The target is a putative lysine-rich arabinogalactan protein 19 from an unclassified Streptomyces, possibly just one domain of it: MDGADADPVALARLLELAVAALHETRPEQLWSLAFTELLDALDADLAVRKAEEWSPGEGTVRLWTPEGPAHHLLGPEQLDVIRTGYPFVDHYVAGHPLEPLTARATAGAHAWRHAAPAGQLRDALGSTDILGLPLPRPEKGAIHGCLLHRTGRRPFTPAHLAYARRAQPVIAAVEAHAAHLRAWRTTPGGPEAATVREERAAALGLTPREITVLALLAEARTASAIAQRLGISPRTVHRHLAHLYRKFGTRDRLATVLRARETGVL

The starting design is a minibinder of 76 residues: GNKKFAKELKEKAQKEFDEMAKKATEEQRERLRMWLDSLNDALDALAETDDPEEARRLKRKALRIYRILRFPMFAV

Modelled complex:
Amino acid sequence: MDGADADPVALARLLELAVAALHETRPEQLWSLAFTELLDALDADLAVRKAEEWSPGEGTVRLWTPEGPAHHLLGPEQLDVIRTGYPFVDHYVAGHPLEPLTARATAGAHAWRHAAPAGQLRDALGSTDILGLPLPRPEKGAIHGCLLHRTGRRPFTPAHLAYARRAQPVIAAVEAHAAHLRAWRTTPGGPEAATVREERAAALGLTPREITVLALLAEARTASAIAQRLGISPRTVHRHLAHLYRKFGTRDRLATVLRARETGVL
Amino acid sequence: GNKKFAKELKEKAQKEFDEMAKKATEEQRERLRMWLDSLNDALDALAETDDPEEARRLKRKALRIYRILRFPMFAV
Repeated sequence: MDGADADPVALARLLELAVAALHETRPEQLWSLAFTELLDALDADLAVRKAEEWSPGEGTVRLWTPEGPAHHLLGPEQLDVIRTGYPFVDHYVAGHPLEPLTARATAGAHAWRHAAPAGQLRDALGSTDILGLPLPRPEKGAIHGCLLHRTGRRPFTPAHLAYARRAQPVIAAVEAHAAHLRAWRTTPGGPEAATVREERAAALGLTPREITVLALLAEARTASAIAQRLGISPRTVHRHLAHLYRKFGTRDRLATVLRARETGVL
Repeated sequence: GNKKFAKELKEKAQKEFDEMAKKATEEQRERLRMWLDSLNDALDALAETDDPEEARRLKRKALRIYRILRFPMFAV
């Protein structure tokens, strides 16, 4: 094939990714496969994706480098810069096609170079060029995707953009596959349903003892029966129940059990 | 040159690691050490290479890792 940007080479890489993704059953490993490919094919330094539990004030991002995932090493200031510093959302909300673009192409090269967010990303990450790879979202009003960064005054080339356009539907398929795997994992009897419940319980601030009391409450046991089962006083059980009611925003056991099932703790 | 750059960045990275390690859990400290070891390996290779392209690649890798290590990950 002619040259490094020949279609057959890009297609072969993406076919290998798609085949590997079909064999992977763990959603986080699917994203690791995808970002390993993107970082290598784009000769990029950093890849960013927002976590599924994202919120504007407390959201985390998923971040990859050629050395591996790094999002656990970022502090609050770096996360703040990564959360809000990009021109892409406004561009796509304005109705432009969902095609990969650089921040320079989106905002204008001169304007972007001198924009405060570009300076913040340079200072925090060494980023000198950013490629946005938007993904379709089935939910109304949501635009999302992946962000790739190059450092060292190495702009993304037209060949990189051509690759990104070809990769985009494959990455969208990886996302859909990851979503199906997450739904399957939370199905009763699925491989990681207990892990998801544990994560939700932790998000509500439930202690291990409170989780145990909640499960026994869901079995319609009286406070006395729970106390006997656990080897603690009924007074202690009532204290745990009061904590559960407060954490779920309820006032009685039935409402608490129903809320726990609604939020996925049970 | 490359040897001076490597020495200075090693010292900076060690200082950042030491400050972060004081606040880190054992699991976090283990992850930080893995990244510090990777940085130091890249800098050792940089100090020994005569190839300008390899030197540029190793400097880029080292700076990438250092940027990750130099910010507080566990402050709050």

The site on the target is built largely from loops, with help from strands and helices. It offers acidic side chains at D45 and E67, a basic one at R154, and hydrophobic surface at L73, L74, A124 and L125. The binder meets it with its second and third helices. All structures and changes in affinity described here are computed rather than measured, so they may be mistaken. Each variant is made from the running best, initially the starting design, and compared with it.

The first variant changes M to Y at position 73, in the binder's third helix, and predicted affinity is about the same. The methionine rests against the target's L73 and L74. The tyrosine keeps both neighbors and reaches the target's H72, while its backbone forms a hydrogen bond with that of L73. The added contacts bring no clear benefit, and the methionine stays.

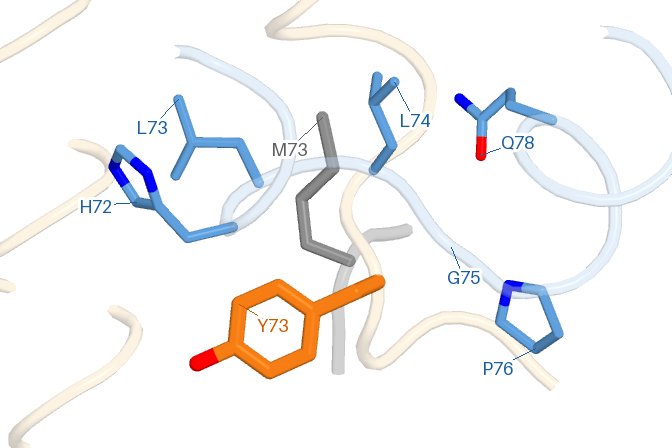
M to Y at position 73, with the old side chain in gray, the new one in orange, and target residues including H72, L73 and L74 in blue. Dashes in these pictures mark polar contacts in a single prediction; the description keeps to bonds found in a majority of the models.

Combining R to K at position 64 with R to S at position 67, both in the third helix, decreases predicted affinity sharply. The binder's R64 forms salt bridges with the target's D45 and E67 and touches its T65 and P66, while the binder's R67 lies along the target's L125 and G126. The variant cannot be placed reliably on the target, so its contacts are unknown. Lysine keeps the charge but lacks arginine's broad hydrogen-bonding group, and serine has far less reach. Either could matter, and neither is kept.

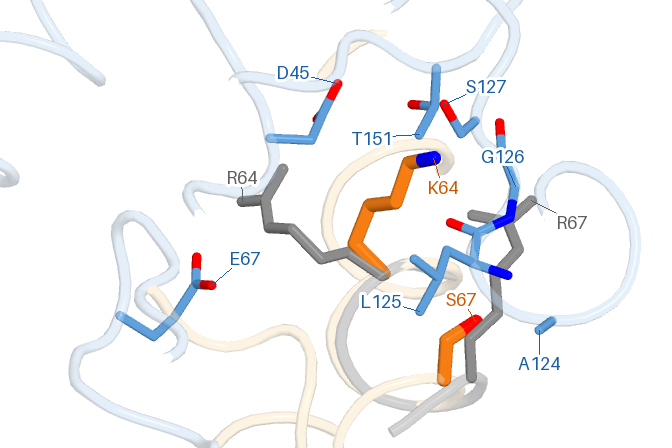
R to K at position 64 and R to S at position 67, with the target's D45, E67, L125 and G126.

With I to Y at position 65, also in the third helix, predicted affinity is much lower. The isoleucine sits against the target's E67, and the tyrosine variant has no dependable bound arrangement. A large aromatic ring may simply not fit beside this target loop. The running best keeps isoleucine.

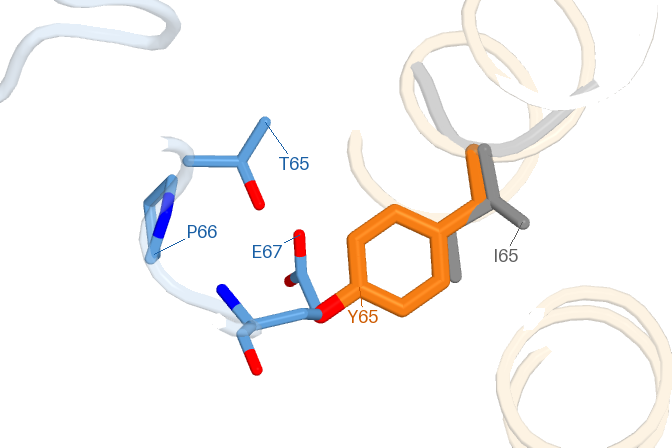
I to Y at position 65, beside the target's T65, P66 and E67.

In the second helix, the mutation R to E at position 31 increases predicted affinity. Arginine only leans on the target's H72, whereas glutamate keeps that contact and adds a hydrogen bond to it. A carboxylate is a good acceptor for a histidine NH, which plausibly explains the gain. This variant becomes the running best.

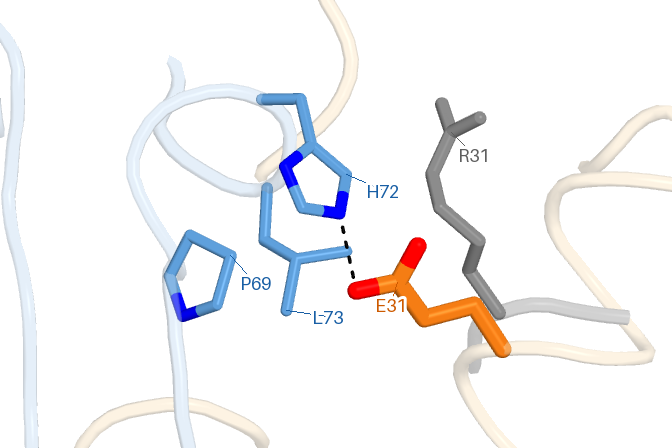
R to E at position 31, with the target's P69, H72 and L73.

Changing R to V at position 64 decreases predicted affinity. Valine still touches the target's D45, but it gives up the salt bridges to D45 and E67 and the contact with the target's P66. The binder's R60 now pairs with D45 and its K61 with E67, which may cushion the loss. Even so, these neighbors seem unable to replace one arginine that spans both acids, and R64 is retained.

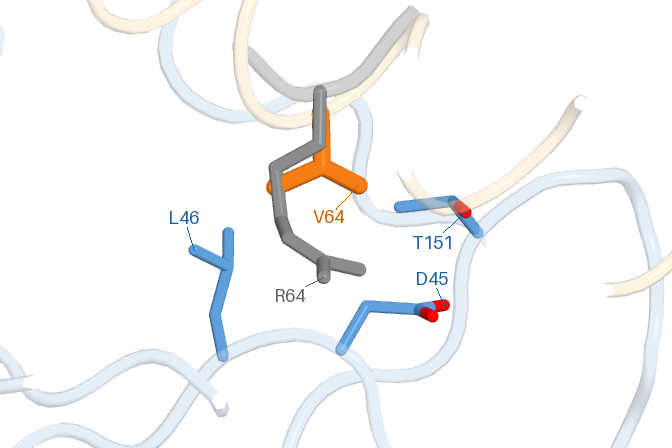
R to V at position 64, near the target's D45, L46 and T151.

For R to Q at position 67, predicted affinity is far lower. The arginine lies against the target's L125 and G126, and with glutamine the model finds no trustworthy placement for the binder. Arginine's length or charge may be needed here, which would also fit the earlier variant containing serine, but its modest contacts do not explain so large a drop. The mutation is not carried forward.

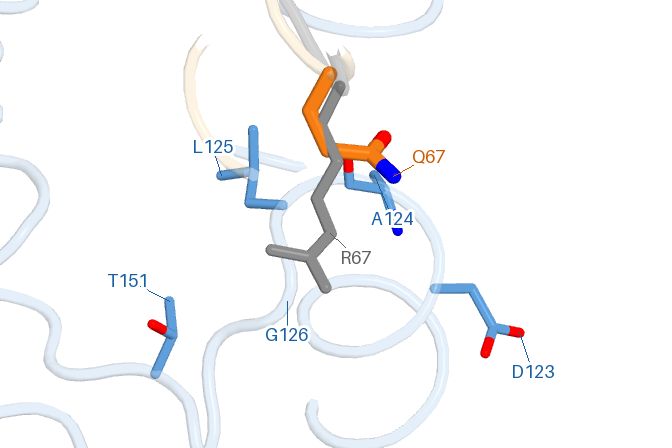
R to Q at position 67, with the target's D123, A124, L125 and G126.

A variant with Y in place of arginine, R to Y at position 64, shows a large decrease in predicted affinity. Tyrosine has no positive charge to offer the target's D45 and E67, and the complex is too uncertain for new contacts to be read. Valine also removes the charge yet costs less, so the ring's bulk may be an additional problem. The running best is unchanged.

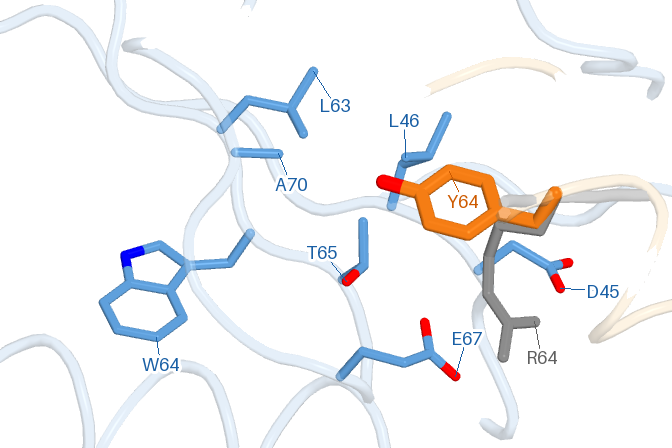
R to Y at position 64, among the target's D45, L46, T65 and E67.

When the third helix receives K to E at position 61, predicted affinity decreases steeply. The lysine lies against the target's E67, so the mutation would set one negative charge beside another. Repulsion is a reasonable inference, although no reliable model of the bound variant is available to show it. Lysine remains.

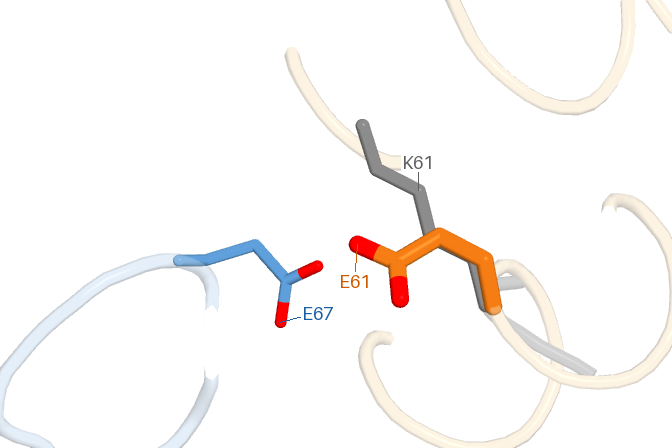
K to E at position 61, next to the target's E67.

Two mutations come together, S to K at position 38 in the second helix and F to S at position 74 in the third, and predicted affinity is higher. The binder's S38 only grazes the target's E67, while the longer lysine donates a hydrogen bond to that residue's backbone. The binder's F74 has no consistent partner on the target, and the serine replacing it brushes the target's E77 and Q78, polar neighbors that may suit a small hydroxyl side chain.

The binder also shifts on the site. Its I68 gains contact with the target's T65, its E31 loses the hydrogen bond to the target's H72, and its M73 leaves the target's L73. This comparison alone cannot divide the credit between the mutations, and both enter the running best.

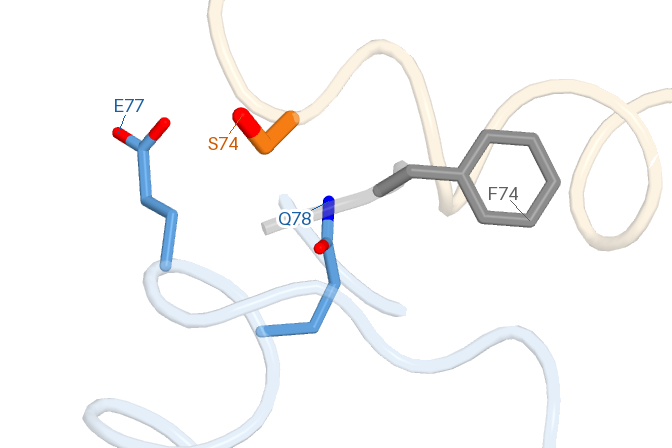
F to S at position 74, with the target's E77 and Q78.

The mutation K to A at position 38 leaves predicted affinity essentially unchanged. Alanine loses the hydrogen bond to the backbone of the target's E67, while the binder's F71 picks up the target's L63. That hydrogen bond therefore looks dispensable. The preceding gain may owe more to serine at position 74, although the new F71 contact could be masking a loss. The running best keeps K38.

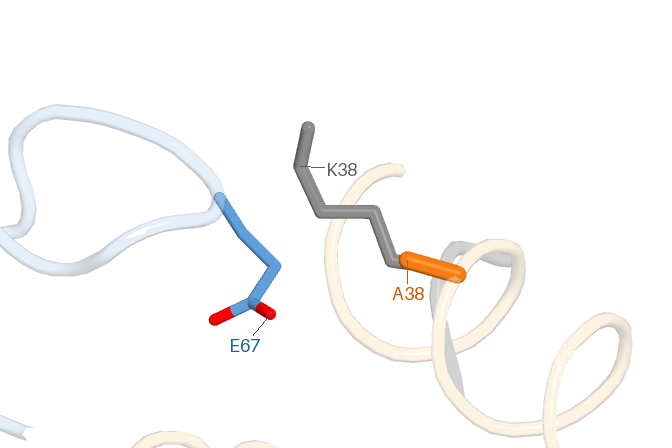
K to A at position 38, beside the target's E67.

After P to L at position 72, near the end of the third helix, predicted affinity increases. Proline hardly reaches the target's L73, whereas leucine settles against it. The binder moves again, bringing its Q28 onto the target's L73, its W35 onto the target's T65 and its F71 onto the target's I82, while W35 and F71 both leave L73. Hydrophobic packing between the two leucines probably helps. Removing proline, which lacks the backbone NH used in helical hydrogen bonds, may also steady the helix. The variant is the new running best.

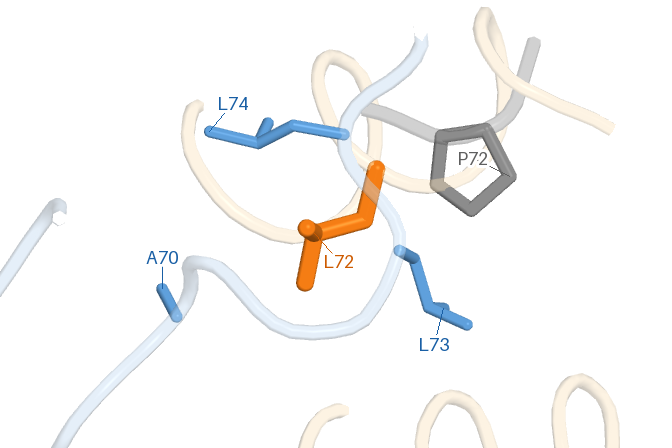
P to L at position 72, with the target's A70, L73 and L74.

Changing L to E at position 32, in the second helix, gives lower predicted affinity. This leucine also rests on the target's L73, and glutamate makes no lasting contact with the target. The binder's E31 loses its own contact with L73 as well. New hydrogen bonds appear, from E31 to the backbone of the target's H71 and from the backbone of the binder's F71 to the target's Q78, but they apparently do not repay the lost hydrophobic packing. Leucine is kept.

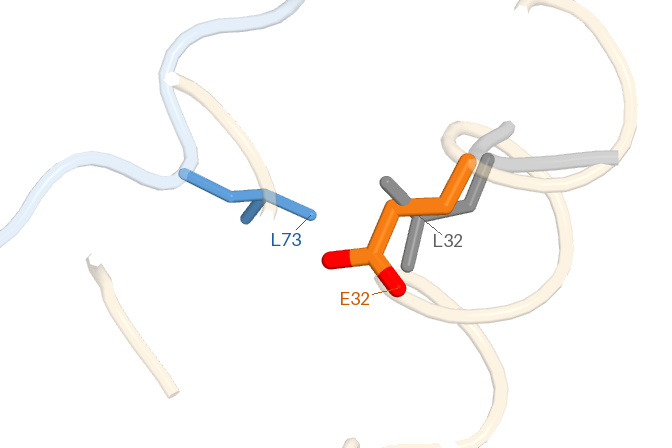
L to E at position 32, near the target's L73.

Pairing R to V at position 60 with A to I at position 75, both in the third helix, greatly decreases predicted affinity. The binder's R60 touches the target's R154 despite their like charges, and valine removes both the possible repulsion and the contact. The binder's A75 fits against the target's L74 and Q78, while isoleucine keeps only Q78 and adds a backbone hydrogen bond to it.

Elsewhere, the binder's Q28 and E31 leave the target's L73, with E31 instead touching the target's A70 and hydrogen bonding to the backbone of its H71. The binder's F71 also loses the target's Q78. The larger isoleucine may disturb the fit, or R60 may be more useful than it looks, but neither mutation is tested alone. Both are left behind.

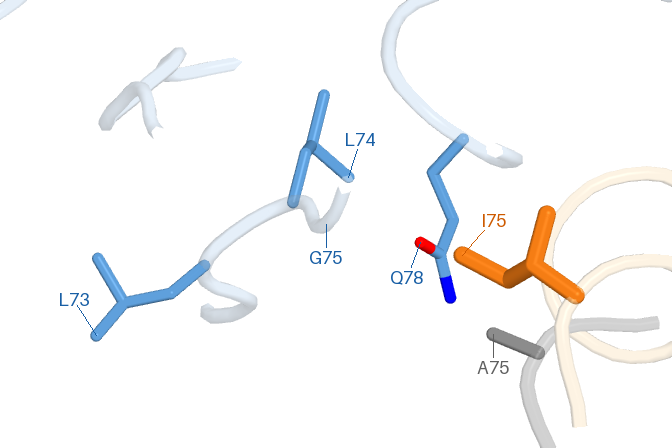
A to I at position 75, with the target's L73, L74, G75 and Q78.

With W to M at position 35, in the second helix, predicted affinity is much lower. Tryptophan spreads across the target's T65, E67 and A70, while methionine holds no steady contact. The binder also loses the K38 hydrogen bond and the K61 contact with the target's E67, and its F71 parts from the target's L74. The broad, rigid indole ring seems to support the interface around this loop in a way that a thin, flexible chain cannot. Tryptophan stays.

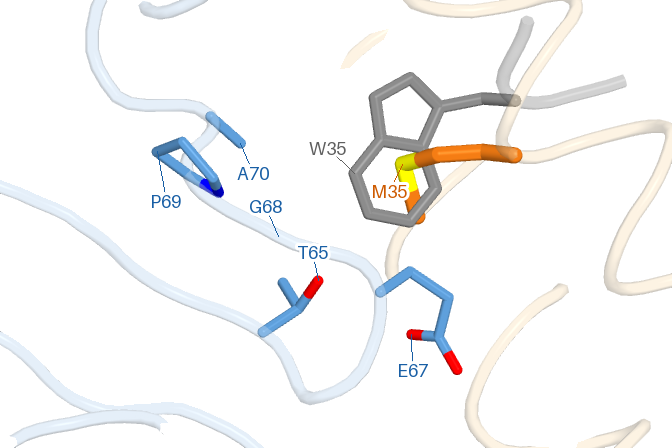
W to M at position 35, alongside the target's T65, E67 and A70.

The best design overall carries R to E at position 31, S to K at position 38, P to L at position 72 and F to S at position 74. Its predicted affinity is far higher than that of the start, and its interface is modelled with confidence.

Its sequence is: GNKKFAKELKEKAQKEFDEMAKKATEEQREELRMWLDKLNDALDALAETDDPEEARRLKRKALRIYRILRFLMSAV

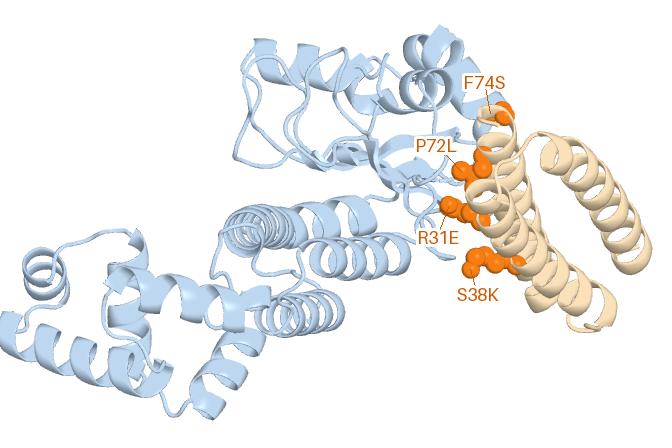
The whole final complex, with the target in pale blue, the binder in pale orange, and side chains that differ from the start as orange spheres.

Against this target, the predictions favor a binder that meets the acidic D45 and E67 with positive charge, specifically arginine at position 64 and lysine at 61. They also favor tryptophan at 35 and isoleucine at 65 against the loop bearing E67, and arginine at 67 beside the target's L125 and G126. The target's L73 is best served by leucines at binder positions 32 and 72, with glutamate preferred to arginine at 31 near the target's H72. The binder's F71, though never varied, sits in a mostly hydrophobic patch that includes the target's L63, L74, V81, I82 and L125. A small polar residue appears to suit binder position 74, where serine ends up hydrogen bonded to the target's Q78, while positions 38 and 73 tolerate alanine and tyrosine respectively.

The predictions disfavor acidic side chains at binder positions 32 and 61, tyrosine at 64 or 65, giving up either key arginine or the tryptophan, and the combination of valine at 60 with isoleucine at 75. They also caution against trading hydrophobic packing on the target's L73 for extra hydrogen bonds.